# Designing a nanobody against a Burkholderiaceae CdiI domain protein

An aspartate projects from a helix of the target, a CdiI immunity protein domain-containing protein from Burkholderiaceae, placing a negative charge beside a patch of aromatic and aliphatic side chains. The starting nanobody is modelled over this site. Nothing here is measured: all structures and effects on binding are computational predictions.

Target sequence: MHPNESALNSPSEKEAGLNSDNLPWIHSFETYVDFISYVLLSAPDDFPYEDFLRDDQQMNLDKAFDELRNGLVFVETRVKGAEILSRLKSLLDDSFLAYQEGNESTAAHLLQDFEAAVLRASR

Starting nanobody: QVQLVETGGGLVQAGGSLRLSCAASGRLAYLRIVAWFRQAPGTEREFVALIDRDGSTEYADSVKGRFVISRDNDKNMAYLQMNSLKSEDTAIYYCGARAVPPYVDLGSPKAYTYWGQGTQVTVSS

Residues are numbered sequentially along each chain, not by an antibody scheme. The aspartate is target D34, which forms salt bridges with binder R32 and R53. Binder Y30 lies against target S37, L40 and L41, while CDR3 covers target W25, F35, Y38 and the acidic loop around E50. Each candidate is made from and compared with the reference, the best design so far.

## 1. R53E and R98I

Together, R53E in CDR2 and R98I in CDR3 are expected to reduce affinity. In the reference, binder R53 pairs with target D34, and binder R98 pairs with target E50 while resting on F52. The candidate has no reliable pose. Removing positive charges that face acidic residues is the likely cause, though the mutations cannot be judged separately. Both are dropped.

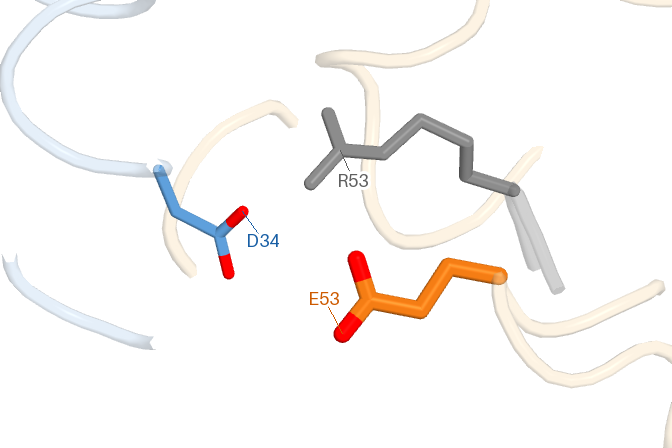
R53E near target D34, with the old side chain in gray, the new one in orange and target residues in blue. Each close-up shows one of several predicted models, with close polar atoms joined by dashes; only those that persist from model to model count as bonds in the text.

## 2. P102I and Y103G

The adjacent CDR3 mutations P102I and Y103G are expected to enhance affinity. Binder P102 has no lasting contact, whereas I102 sits against target P24, W25 and F52. Binder Y103 gives up its packing and hydrogen bond to the backbone of target P24, and G103 only grazes F52. As the pose shifts, binder Y30 gains a hydrogen bond to target E115, and binder P101 leaves target T31 and D34.

Covering the nonpolar patch with isoleucine may outweigh these losses, but glycine could also help the loop settle. This candidate becomes the reference.

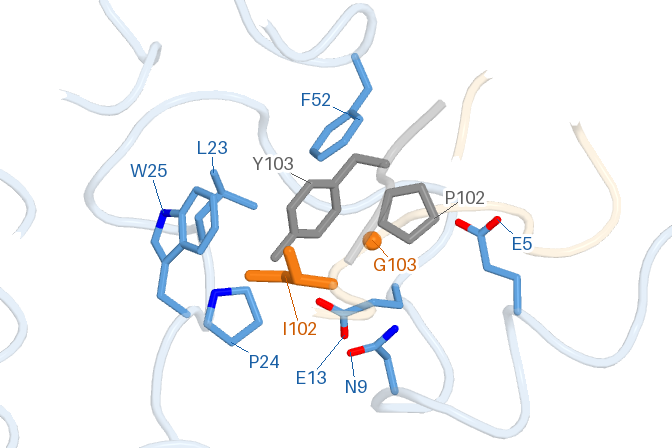
P102I and Y103G, with target residues including P24, W25 and F52.

## 3. T113E

T113E in CDR3 is expected to reduce affinity sharply. Binder T113 rests on target P48, and with glutamate there the nanobody cannot be placed with confidence. Target D46, E50 and D51 share that loop and probably repel the added negative charge. The reference keeps T113.

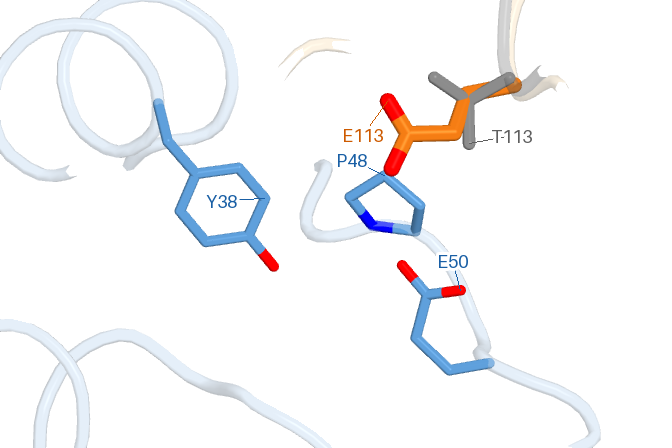
T113E beside target Y38, P48 and E50.

## 4. L106I and G107P

With L106I and G107P in CDR3, affinity is expected to fall. Binder L106 only brushes target N4 and G107 has no stable contact, so lost contacts do little to explain the candidate's uncertain pose. Proline or a beta-branched side chain might constrain the loop unfavorably. Neither is retained.

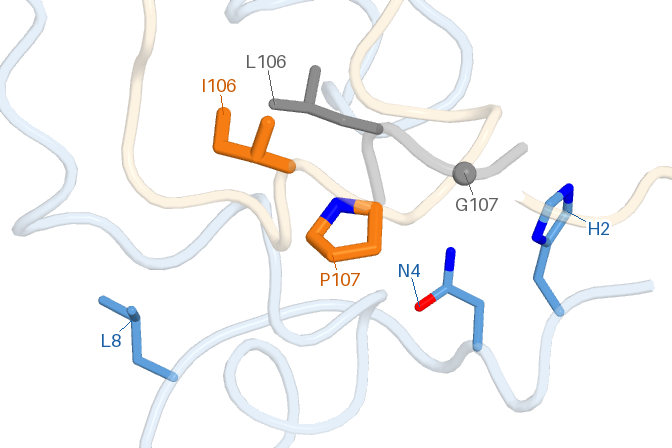
L106I and G107P near target H2, N4 and L8.

## 5. G103K

Placing lysine in CDR3 through G103K is expected to reduce affinity. Binder G103 makes only marginal contact with target F52, and no dependable pose emerges for the candidate. The loop may need glycine's small size or backbone freedom next to I102. G103 stays.

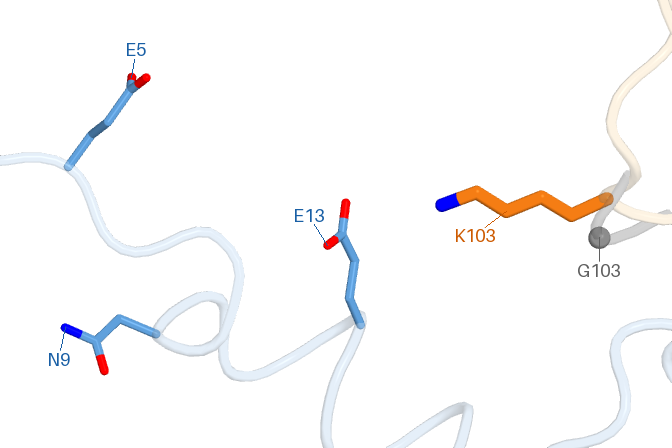
G103K with target E5, N9 and E13.

## 6. G107S

G107S in CDR3 leaves predicted affinity essentially unchanged. The pose shifts, but neither glycine nor serine holds a contact with the target, so the new hydroxyl seems to have little to do. The reference stands.

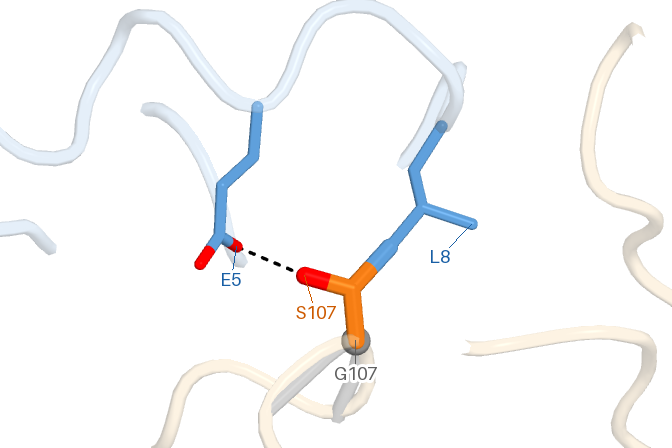
G107S near target E5 and L8, with the previous binder superimposed on the new pose.

## 7. Y30G and L106Y

Reduced affinity is expected from combining Y30G in CDR1 with L106Y in CDR3. Binder Y30 lies across target S37, L40, L41 and E115 and hydrogen-bonds to E115, while L106 scarcely reaches target N4. The candidate's placement is uncertain. Stripping the ring from this helical surface is a plausible cause, although L106Y may contribute. Both mutations are discarded.

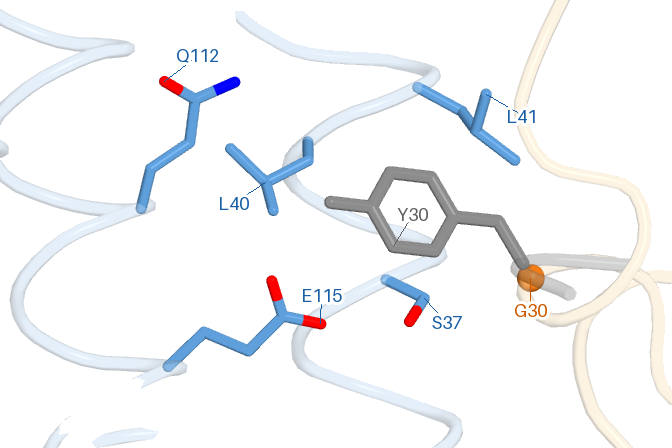
Y30G against target S37, L40, L41, Q112 and E115.

## 8. R53K and G107F

R53K in CDR2 and G107F in CDR3 are together expected to enhance affinity greatly. Binder K53 preserves the salt bridge to target D34, and F107, like the glycine it replaces, finds no consistent partner on the target. The pose moves, and binder R32 now packs against target E30 and D34.

The shorter lysine may allow a closer fit, or phenylalanine may reshape CDR3; the contacts do not settle which matters. Both mutations pass into the new reference.

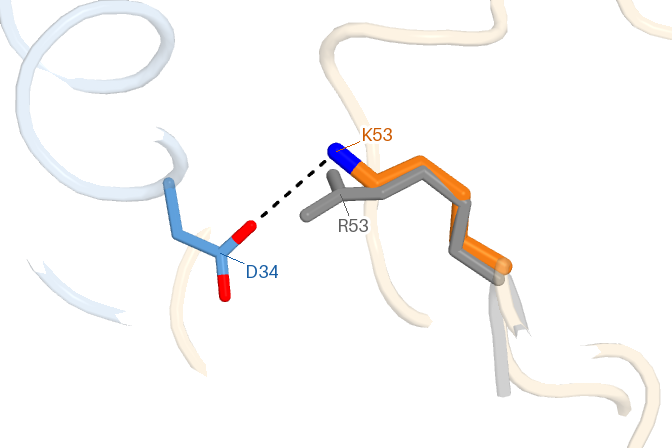
R53K beside target D34.

## 9. R32G

A large reduction in affinity is expected for R32G in CDR1. In the reference, binder R32 both packs against and forms salt bridges with target E30 and D34, a helical turn apart. Glycine offers neither reach nor charge, which probably explains why no convincing pose remains. R32 is kept.

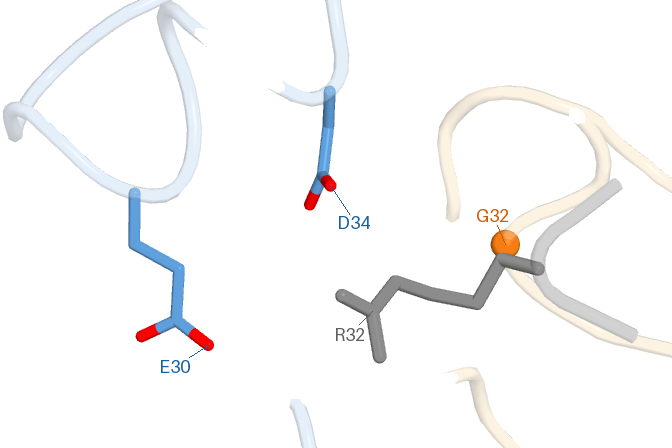
R32G with target E30 and D34.

## 10. R98Y

The CDR3 mutation R98Y is expected to reduce affinity severely. Binder R98 forms a salt bridge with target E50, and the tyrosine candidate has no trustworthy pose. A neutral ring apparently cannot replace the charge, a reading consistent with candidate 1. The reference is unchanged.

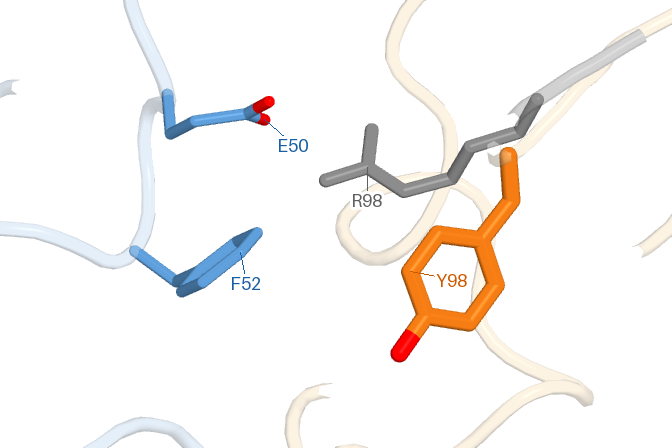
R98Y next to target E50 and F52.

## 11. K53F

With K53F in CDR2, affinity is expected to drop steeply. Phenylalanine cannot reproduce the salt bridge from binder K53 to target D34, and the nanobody's position becomes uncertain. Arginine and lysine both make this pairing, while the candidates with glutamate or phenylalanine fare poorly, suggesting a need for positive charge. K53 remains.

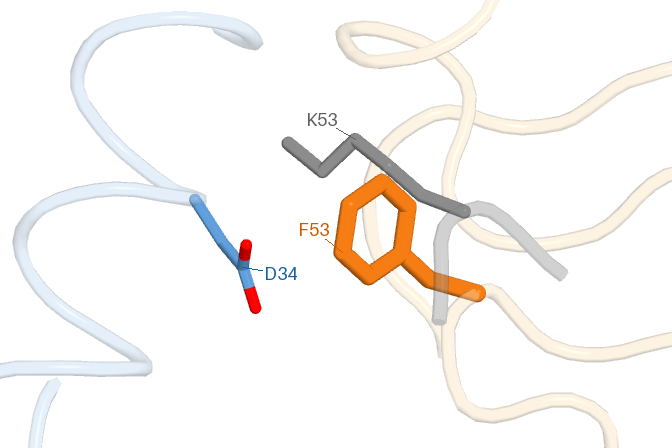
K53F near target D34.

## 12. L31F

L31F in CDR1 is expected to enhance affinity. Binder L31 only skims target L41, whereas F31 packs against it, presumably because the larger ring spans the gap. Elsewhere, binder V100 gains contact with target D34, and binder Y30 loses its hydrogen bond to target E115. F31 is carried forward.

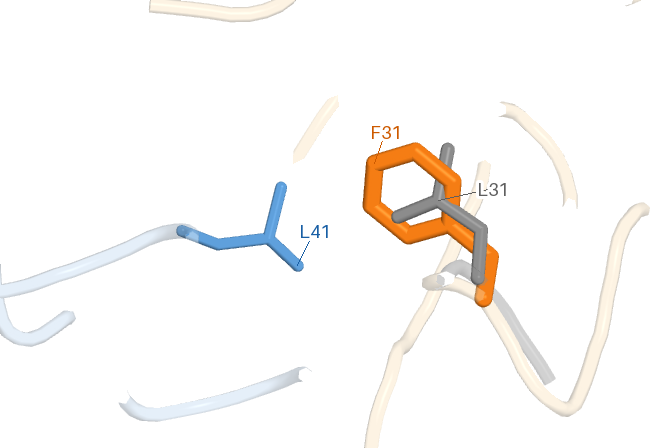
L31F beside target L41.

## 13. G103L and Y114D

Pairing G103L with Y114D, both in CDR3, is expected to reduce affinity greatly. Binder position 103 trades a faint contact with target F52 for equally faint ones with A7 and L18. Binder Y114 lightly touches target L41, but D114 has no steady partner, and binder F107 comes to rest on target N4.

These small changes hardly explain so large an effect. Lost loop flexibility or extra negative charge near an acidic target could be responsible. Neither mutation is kept.

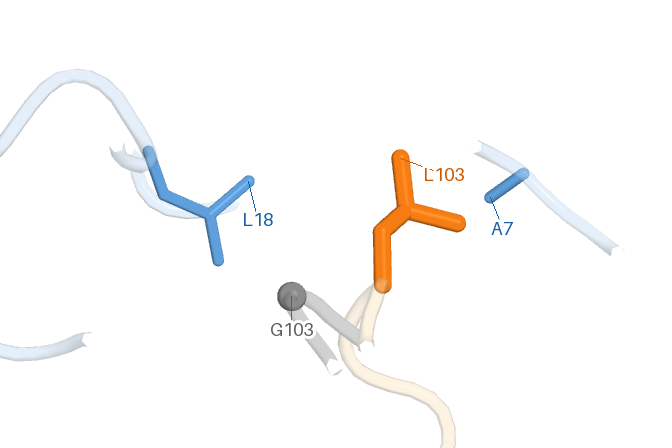
G103L near target A7 and L18, with the previous binder overlaid on the new pose.

## 14. Y30R

Y30R in CDR1 is expected to leave affinity about where it is. Binder R30 keeps tyrosine's packing against target S37, L40 and L41 and adds a salt bridge to E115. The cost of desolvating and ordering arginine may cancel that gain. The reference retains Y30.

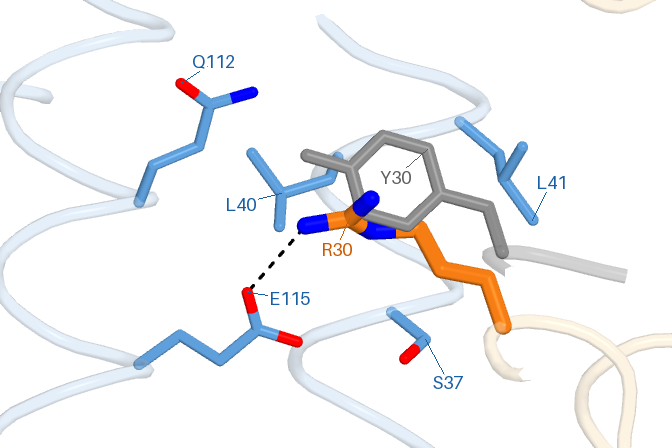
Y30R with target S37, L40, L41, Q112 and E115.

## 15. T113H

Enhanced affinity is expected from T113H in CDR3. Binder H113 keeps the contact with target P48 and adds a hydrogen bond to E50. The pose shifts, and binder V100 gains packing against target F35. Histidine can donate a hydrogen bond to a carboxylate, which may be why it suits this loop where glutamate does not. The candidate becomes the reference.

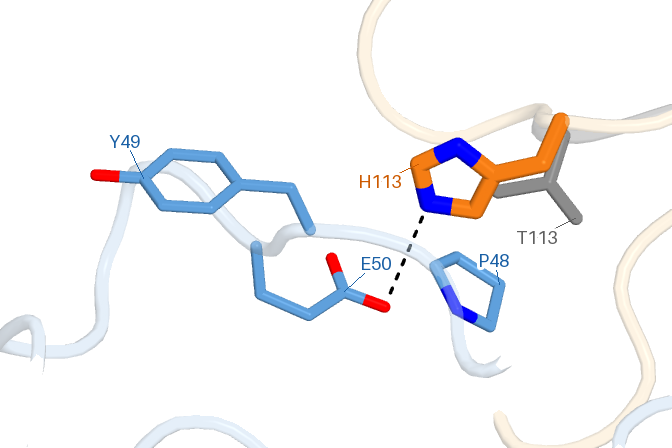
T113H beside target P48, Y49 and E50, with the previous binder superimposed on the new pose.

## The final design and what the target favors

The best design overall is candidate 15, carrying L31F, R53K, P102I, Y103G, G107F and T113H. Its interface is confidently modelled, and its predicted affinity is far above that of the starting nanobody.

Final nanobody: QVQLVETGGGLVQAGGSLRLSCAASGRLAYFRIVAWFRQAPGTEREFVALIDKDGSTEYADSVKGRFVISRDNDKNMAYLQMNSLKSEDTAIYYCGARAVPIGVDLFSPKAYHYWGQGTQVTVSS

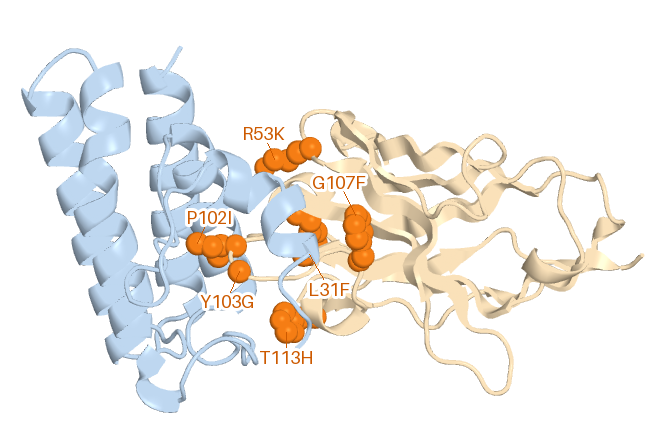
The final complex, with the target in pale blue, the binder in pale orange and side chains that differ from the start as orange spheres.

The predictions favor positive side chains facing the target's carboxylates: binder R32 at target E30 and D34, K53 at D34, and R98 at E50, supported by a hydrogen-bond donor at binder position 113. Binder R27 also pairs with target E115, though no candidate tests it.

They also favor nonpolar cover on the neighboring surfaces. Binder Y30, F31, Y114 and framework V2 gather around target L41, with arginine an equal alternative at position 30. In CDR3, A99 and V100 cover target Y38, V100 and I102 meet target W25, and V104 rests on target F52.

The predictions argue against removing the positive charge at binder positions 32, 53 or 98, placing an acid at 113, or replacing G103 with a long side chain. Glycine at 30, proline at 107 and aspartate at 114 are also suspect, but each appears only alongside another mutation.